# Shaping a Nanobody Against an Archaeal SWIM-Type Domain

The surface this nanobody covers on its target, an archaeal SWIM-type domain-containing protein, spans strands, loops and helices. It includes a positively charged stretch, a glycine-containing turn, and a pair of phenylalanines bordered by acidic side chains.

Target sequence: MNKDPDRIESLVSEKRVKLHVFEPSQRKIWTVVGKGEEHWVDPSGLYCSCPAFYFGKLNGKDTCYHLDSVKLAQTENKVEKIIFSDDEFSDFLSGLLSDL

Starting nanobody: QVQLVESGGGLVQPGGSLRLSCAASGFSSSGKKIKYMGWFRQAPGQGLEAVAAIRWSGVPLYYADSVKGRFTISRDNSKNTLYLQMNSLRAEDTAVYYCAATTTHAGYRPSYYDYWGQGTLVTVSS

Predicted starting complex, target first:
């Protein structure tokens, strides 16, 4: 649908583009958090875990609104950083992947 | 069928203590796992304020500055119950307290929470 610009701006303004940093290893997981769902993203734009990214690539589309939200949040300095202990990494990752 | 039910509110003197409980049910049948739970409050004429939030693992992730050192959020894994221990209560703590849950790693802001209890009133008055 052609409502993507409004969705992108809402996600960014509501701080839904997240950078999770695990210390001391400095491992990072980027997510975009929607209503009741979240997706693992590559901040360089090469990957998003959402179905729209996968099926969009089959149709020649190289992005999705989650990746577009990451780009906008980085440009506007609106990425929210959240710090975790490395001890929490496995639980975090398992929780993220169980919803995909 | 997801339910959150708060209890433990009431009238208390300044300096007193209360322990709020939140019984959570129905999440295993929803197909998504809870990632965070939290306590939120709303004083008369005010908006919602995040009080405290906790990871499903039991590690706290947030306390409001106004409650640090006085309130403790915790979970009982065996009973699927969230708690808020409130000590050294003050008049400004008077509010309706809500339990809430989210299935995402979003954080502590009220807009990130999709499942809400009905609230329990806490009145701190001399």
């Amino acid at each position: 649908m052609n409502k993507d610009p409004d969705r992108i701006e809402s996600l960014v303004s509501e701080k839904r583009v997240k950078l999770h940093v695990f210390e001391p290893s400095q491992r990072k997981i980027w997510t975009v958090v929607g209503k009741g769902e979240e997706h693992w993203v590559d901040p360089s734009g090469l990957y998003c875990s959402c179905p729209a990214f996968y099926f969009g690539k089959l149709n020649g589309k190289d992005t999705c609104y989650h990746l577009d939200s990451v780009k906008l949040a980085q440009t506007e300095n609106k990425v929210e950083k959240i710090i975790f202990s490395d001890d929490e990494f496995s639980d975090f990752l398992s929780g993220l992947l169980s919803d995909l | 069928q997801v339910q959150l039910v708060e209890s433990g509110g009431g009238l208390v003197q300044p300096g007193g203590s209360l322990r709020l409980s939140c019984a959570a049910s129905g999440f295993s049948s929803s197909g998504k796992k809870i990632k965070y739970m939290g306590w939120f409050r709303q004083a008369p004429g005010q908006g919602l304020e995040a009080v405290a939030a906790i990871r499903w693992s039991g590690v706290p992730l947030y306390y409001a500055d106004s409650v640090k050192g006085r309130f403790t959020i915790s979970r009982d894994n065996s009973k699927n119950t969230l708690y808020l221990q409130m000590n050294s209560l003050r008049a400004e703590d008077t509010a309706v307290y809500y339990c809430a849950a989210t299935t995402t790693h979003a954080g502590y802001r009220p807009s990130y929470y999709d499942y809400w209890g009905q609230g329990t009133l806490v009145t701190v008055s001399s």

All structures and effects described here come from computation, not measurement. Residues are numbered sequentially along each chain, not by an antibody scheme. Each design makes swaps in the binding loops (CDR1 to CDR3) of the working design, the best nanobody so far.

## Design 1

The swaps are Y to L at position 36 in CDR1 and T to P at position 104 in CDR3. Y36 grazes target F84, while T104 rests against target V33, G36, E37 and E38.

Once both are made, the predicted interaction is severely undermined, and they are dropped. The nanobody cannot be placed reliably. Proline may distort CDR3, but either swap could be responsible.

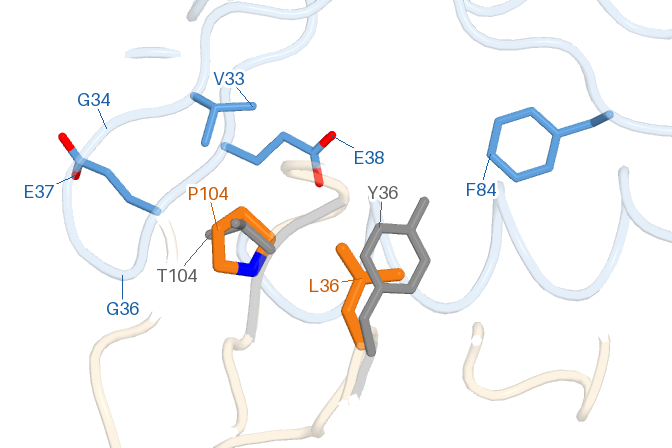
T to P at position 104 and Y to L at position 36 near target V33, E38 and F84, with old side chains gray, new ones orange and target residues blue. Throughout, dashed lines are the polar contacts of just the one model drawn; the text goes by what most predictions agree on, which may be fewer bonds.

## Design 2

Y to K at position 112 replaces a CDR3 tyrosine that lies against target R16 and K18, hydrogen bonding to K18 and the backbone of E14 and K15.

The predicted outcome is a large loss of binding, so Y112 stays. No dependable binding arrangement emerges. Lysine probably forfeits the ring's contacts while bringing positive charge to an already positive patch.

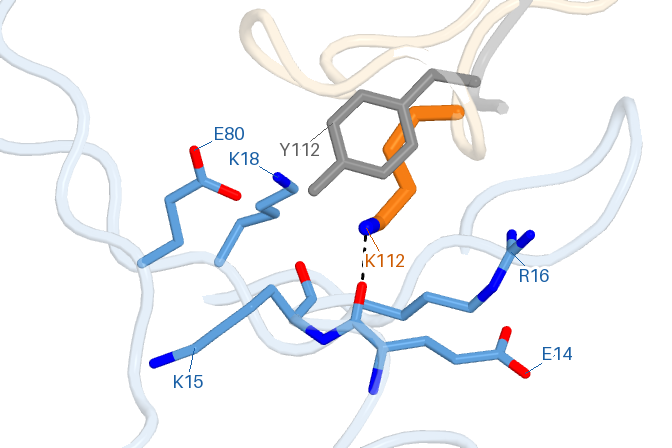
Y to K at position 112, with target E14, K15, R16 and K18.

## Design 3

This design pairs K to G at position 32 in CDR1 with R to H at position 109 in CDR3. K32 hydrogen bonds to the backbone of target G36. R109 touches target K15, sits near K18 and forms a salt bridge with E80.

Should these swaps be made, recognition is expected to deteriorate, so neither is kept. G32 only brushes target D99, and H109 makes no lasting contact. Losing either polar link could explain the decline.

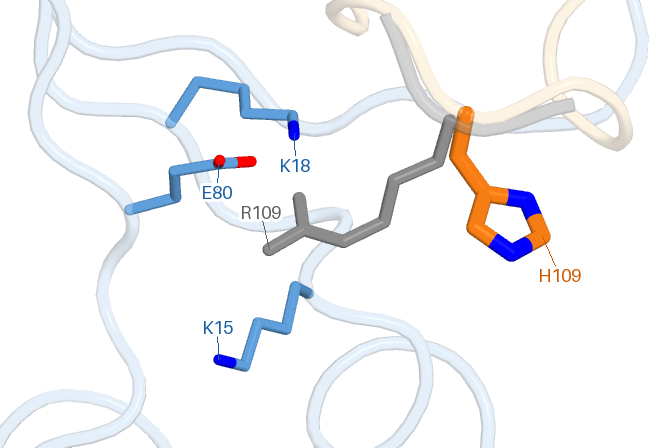
R to H at position 109, with target K15, K18 and E80.

## Design 4

The swaps are S to I at position 29, Y to V at position 36, V to T at position 59 and T to S at position 104. S29, in CDR1, has no stable partner. Y36 and CDR2's V59 skim target F84 and E88 respectively, and T104 sits on the turn around target G36.

The predicted call: far worse, and all are discarded. The model finds no convincing placement, and the cause cannot be assigned to one swap.

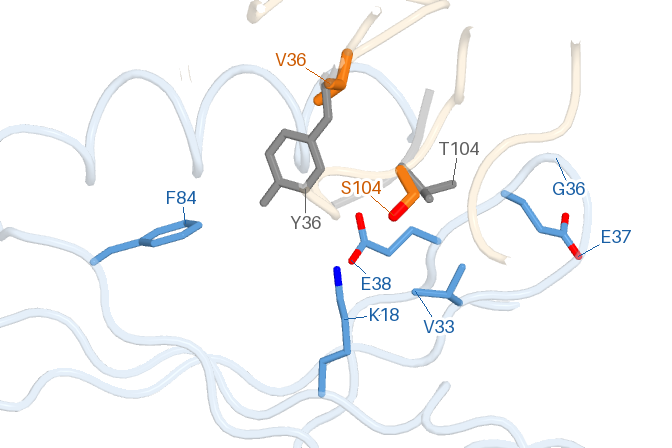
T to S at position 104 and Y to V at position 36, with target V33, E38 and F84.

## Design 5

Y to T at position 36 alone changes a residue in light contact with target F84.

Once it is made, the modelled interaction is badly undermined, and Y36 remains. The complex becomes uncertain, which so slight a contact does not explain. The ring may brace the nanobody's own loops, a role that leucine and valine might also fill poorly.

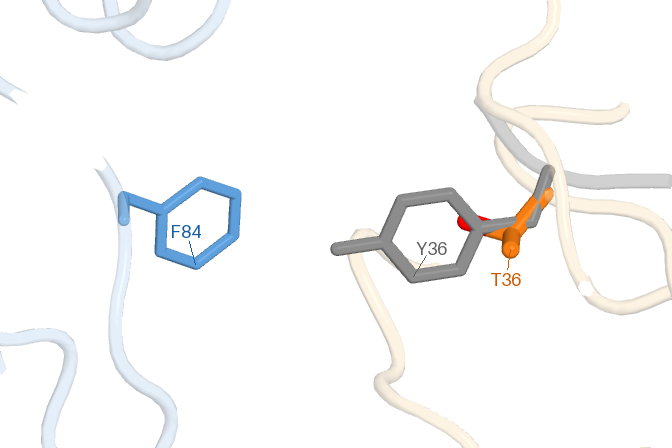
Y to T at position 36, with target F84.

## Design 6

T to E at position 104 accompanies R to I at position 109. T104 lies against the target's turn, including E37 and E38, and R109 pairs with target E80.

The computed outcome is a steep loss of binding, and neither swap survives. New contacts cannot be read with confidence. Glutamate may be repelled by the acidic pair, and isoleucine cannot form a salt bridge.

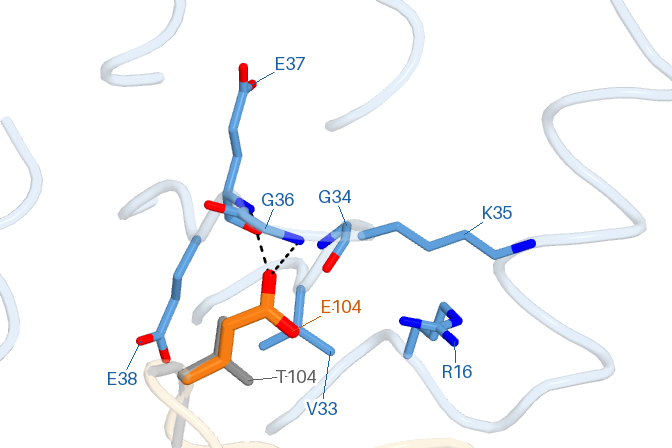
T to E at position 104, with target V33, G36, E37 and E38.

## Design 7

This design combines V to K at position 59, T to A at position 104, H to R at position 105 and Y to K at position 112. H105, in CDR3, hydrogen bonds to target E38 and touches F92. The others meet the target's E88, turn and positive stretch, respectively.

Should all be made, recognition is predicted to deteriorate sharply, so the working design stands. No trustworthy placement results. K112 was damaging alone and may suffice as an explanation.

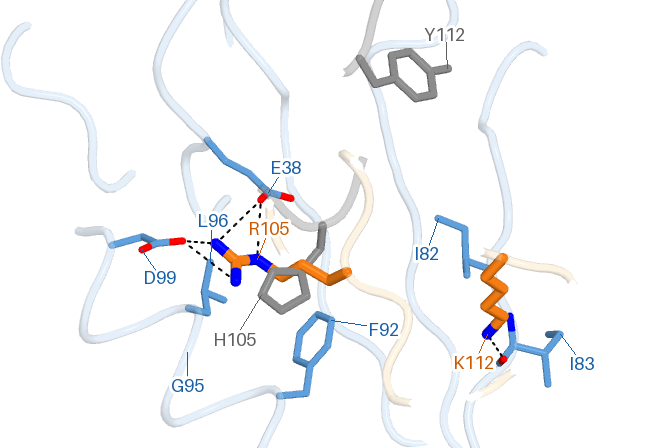
H to R at position 105 and Y to K at position 112, with target E38, F92 and L96.

## Design 8

The swaps are S to H at position 57, T to S at position 103, H to E at position 105 and Y to E at position 112. CDR2's S57 brushes target D91, and CDR3's T103 brushes target G36 and D99. H105 holds target E38, and Y112 the positive stretch.

The call from the prediction: far worse, with nothing retained. The binding geometry is unresolved. Repulsion between E105 and target E38 is plausible, as is a cost from removing the tyrosine.

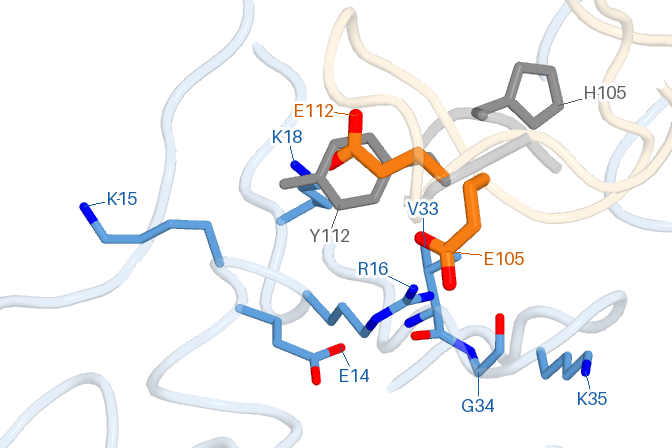
H to E at position 105 and Y to E at position 112, overlaid on the working design's pose, with target K15, R16, K18 and V33.

## Design 9

Here the swaps are Y to I at position 36, S to R at position 57, R to N at position 109 and S to Y at position 111. Y36 and S57 lightly meet target F84 and D91, and R109 bridges to E80. CDR3's S111 makes a backbone hydrogen bond to target R16.

Once these are made, the predicted interaction is greatly weakened, and they are set aside. The nanobody's position is doubtful. Losing the Y36 ring may be enough, though the other swaps could contribute.

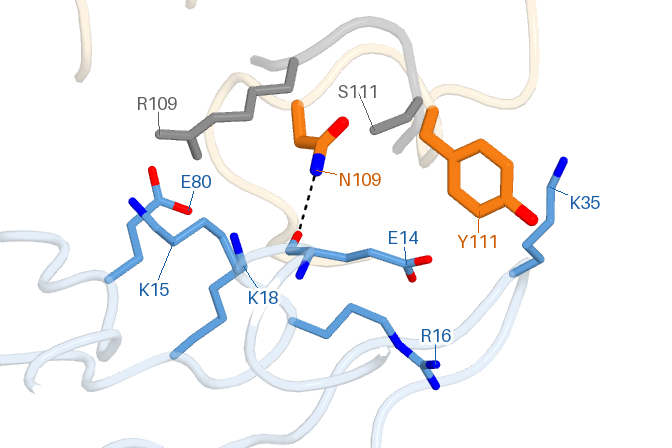
R to N at position 109 and S to Y at position 111, with target K15, R16 and E80.

## Design 10

V to H at position 59 alters a CDR2 residue that just reaches target E88.

The predicted outcome is no real change in binding, and V59 stays. Histidine makes the same glancing contact, suggesting some spare room at this edge.

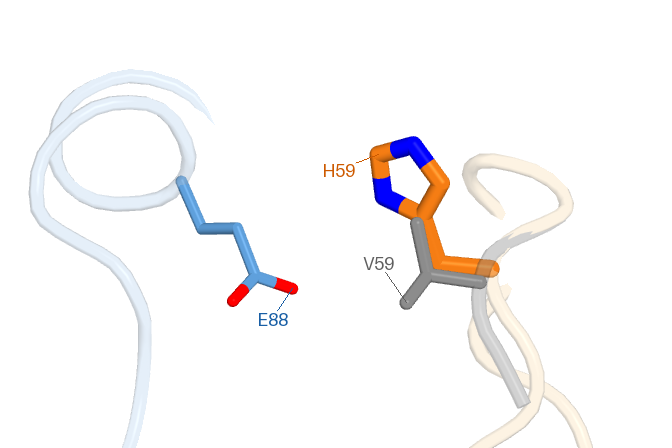
V to H at position 59, with target E88.

## Design 11

L to M at position 61 in CDR2 joins Y to F at position 108 in CDR3. Neither original residue contacts the target consistently.

Should both be made, recognition is expected to improve, and they enter the working design. F108 now grazes target E80, while M61 has no regular partner. These contacts do not explain the gain.

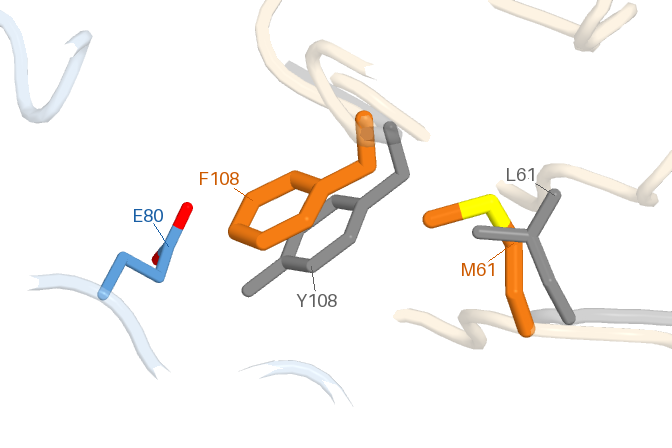
Y to F at position 108 and L to M at position 61, with target E80.

## Design 12

T to V at position 103 exchanges a hydroxyl for a methyl group where threonine skims target G36 and D99.

The computed call: about the same, so the swap is not adopted. Valine settles against target G36, but nanobody K32 loses its hydrogen bond there. The effects may cancel.

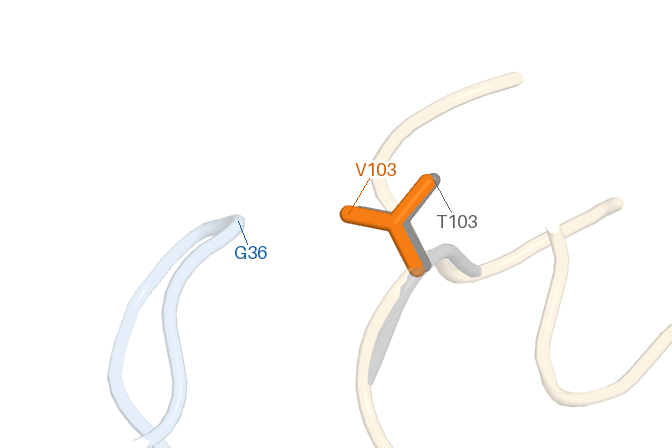
T to V at position 103, with target G36.

## Design 13

The CDR3 swaps are A to F at position 106 and S to N at position 111. A106 nestles against target V33 and makes a backbone hydrogen bond to K18. S111 bonds similarly to target R16.

Once both are made, the modelled interaction is heavily undermined, and neither is carried forward. No reliable complex is found. Phenylalanine may be too bulky for alanine's space, though its effect is not isolated.

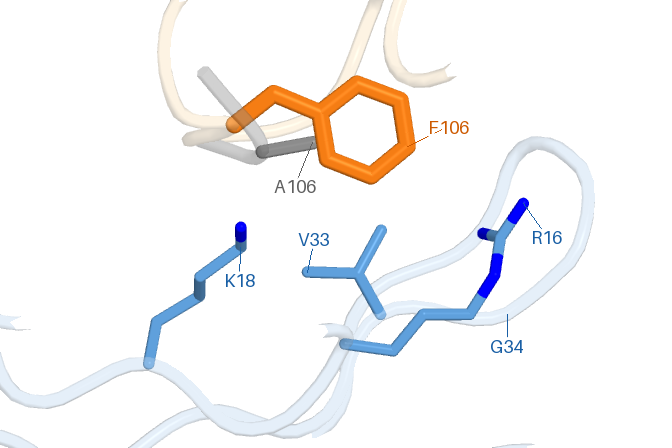
A to F at position 106, with target R16, K18 and V33.

## Design 14

H to W at position 105 enlarges a ring that touches target F92 and hydrogen bonds to E38.

The predicted outcome is a gain in binding, and W105 joins the working design. It loses the side-chain bond to target E38 but keeps the backbone one, reaches F84 and hydrogen bonds to the backbone of F92. Nanobody K33 and K35 gain salt bridges to target D91 and E38. The broader ring probably covers the phenylalanines more fully.

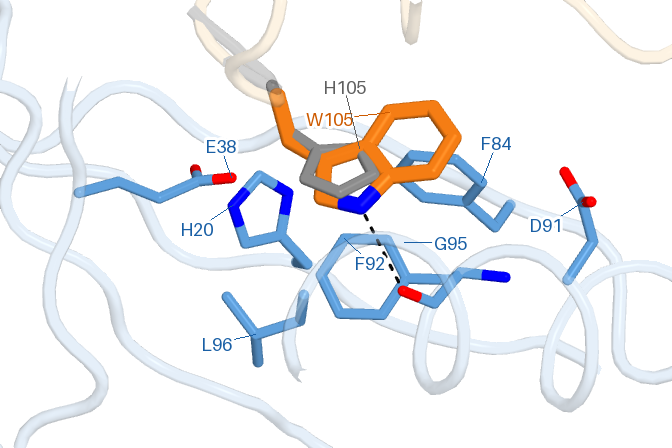
H to W at position 105, with target E38, F84 and F92.

## Design 15

The swaps are R to F at position 55, T to V at position 103, W to H at position 105 and Y to F at position 113. CDR2's R55 touches target F84, bonds to the I83 backbone and pairs with E88. T103 skims target G36 and E38, W105 covers E38, F84 and F92, and CDR3's Y113 has no steady partner.

Should all be made, recognition is predicted to improve, making this the working design. F55 lies against target F84, E88, D91 and F92. V103 meets target G36, H105 regains its E38 side-chain bond and touches L96, and F113 stays unengaged. Nanobody K32 and K33 engage target D99, although the salt bridges gained in Design 14 disappear. Aromatic packing by F55 is a plausible cause, but it is not tested alone.

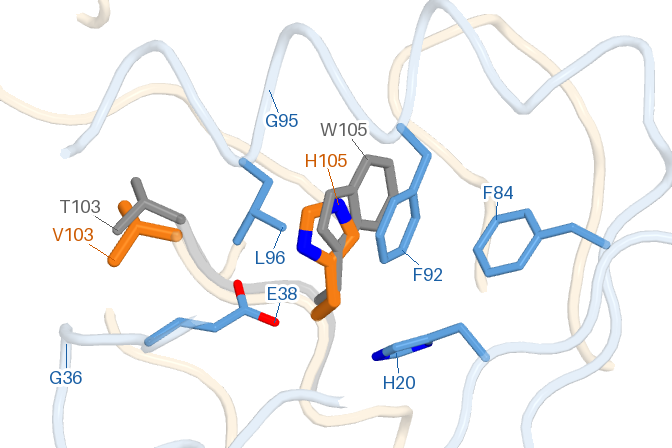
W to H at position 105 and T to V at position 103, with target G36, E38, F92 and L96.

## Design 16

W to R at position 56 replaces a CDR2 ring resting against target D91.

The modelled call: far worse, so W56 stays. Arginine forms a salt bridge with target D91, but nanobody F55 loses that neighbour, and K32 and K33 release target D99. Tryptophan's shape may organize these loops in a way a charge pair cannot.

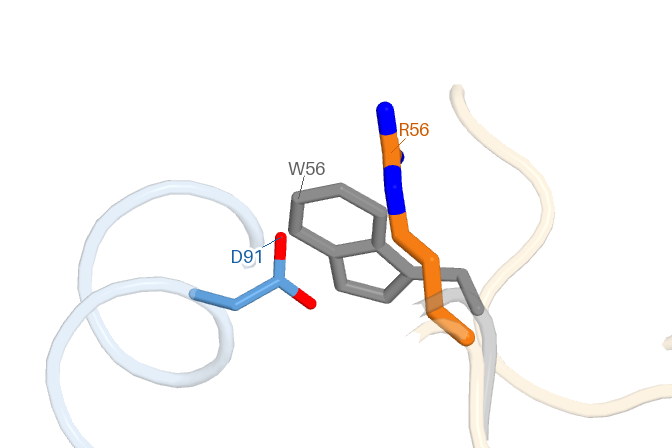
W to R at position 56, with target D91.

## Design 17

S to K at position 57 comes with V to Y at position 59. In the working design, these residues sit against target D91 and E88 respectively.

Once both are made, the predicted interaction is severely undermined, and they are rejected. Each keeps its partner, and Y112 regains contact with target K18, but F55 loses target E88. The larger side chains may crowd CDR2, though the contacts hardly explain so large a drop.

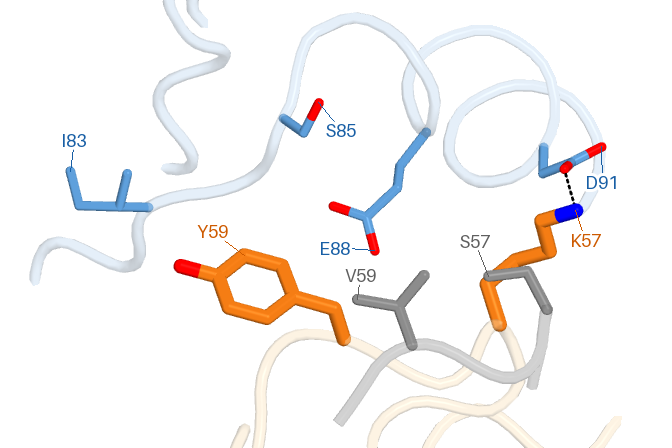
S to K at position 57 and V to Y at position 59, with target E88 and D91.

## Design 18

F to R at position 55 is paired with W to S at position 56. F55 contacts target F84, E88, D91 and F92, and W56 leans on D91.

The computed outcome is a large loss of binding, and both rings are retained. R55 recovers its salt bridge with target E88 but misses F92, while S56 scarcely reaches D91. Nanobody K32 and K33 lose target D99, and Y36 loses F84. Reduced aromatic packing is a likely cause, with each swap's share unknown.

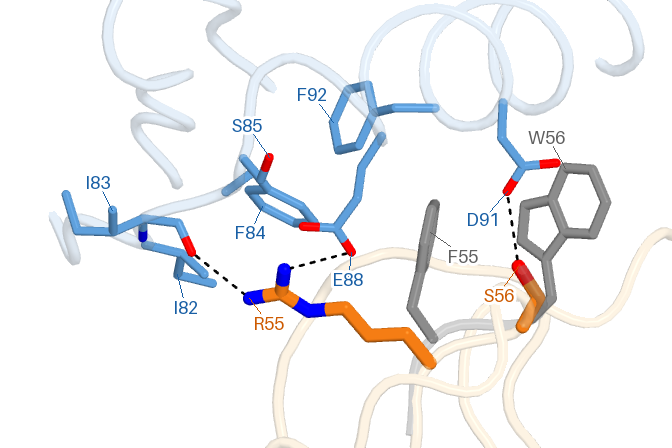
F to R at position 55 and W to S at position 56, with target F84, E88, D91 and F92.

## What the target wants from a binder

Design 15 is the best overall, with a confidently modelled interface and far better predicted binding than the start. It carries F55, M61, V103, F108 and F113.

Final nanobody: QVQLVESGGGLVQPGGSLRLSCAASGFSSSGKKIKYMGWFRQAPGQGLEAVAAIFWSGVPMYYADSVKGRFTISRDNSKNTLYLQMNSLRAEDTAVYYCAATVTHAGFRPSYFDYWGQGTLVTVSS

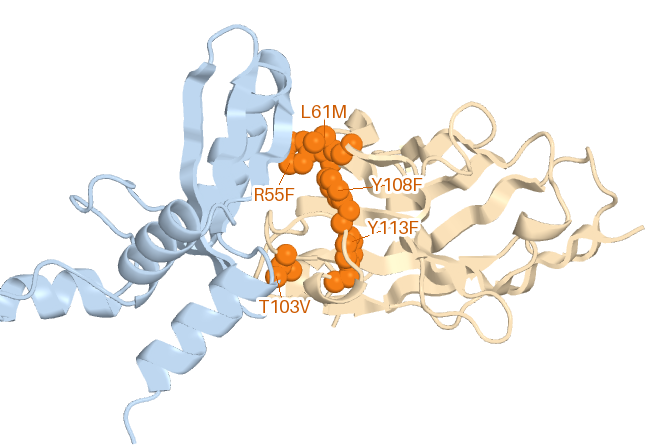
The final complex, with the target pale blue, the nanobody pale orange and side chains that differ from the start as orange spheres.

The predictions favor aromatic nanobody residues around target F84, D91 and F92: Y36, W56 and, less directly supported, F55. Position 105 suits a ring that can hydrogen bond. Tryptophan wins the direct comparison, although the best design carries histidine. Against the target's positive stretch, Y112 is strongly preferred to lysine.

Contacts and combined swaps more tentatively favor compact T104 and A106 beside target V33, R109 opposite target E80, and CDR1 lysines near target D99. The predictions discourage removing the rings at nanobody positions 36, 56 and 112, adding acidic side chains beside target E37 and E38, and enlarging positions 57 and 59 together. Even beside an acidic target residue, a new salt bridge need not repay the loss of a well-seated ring.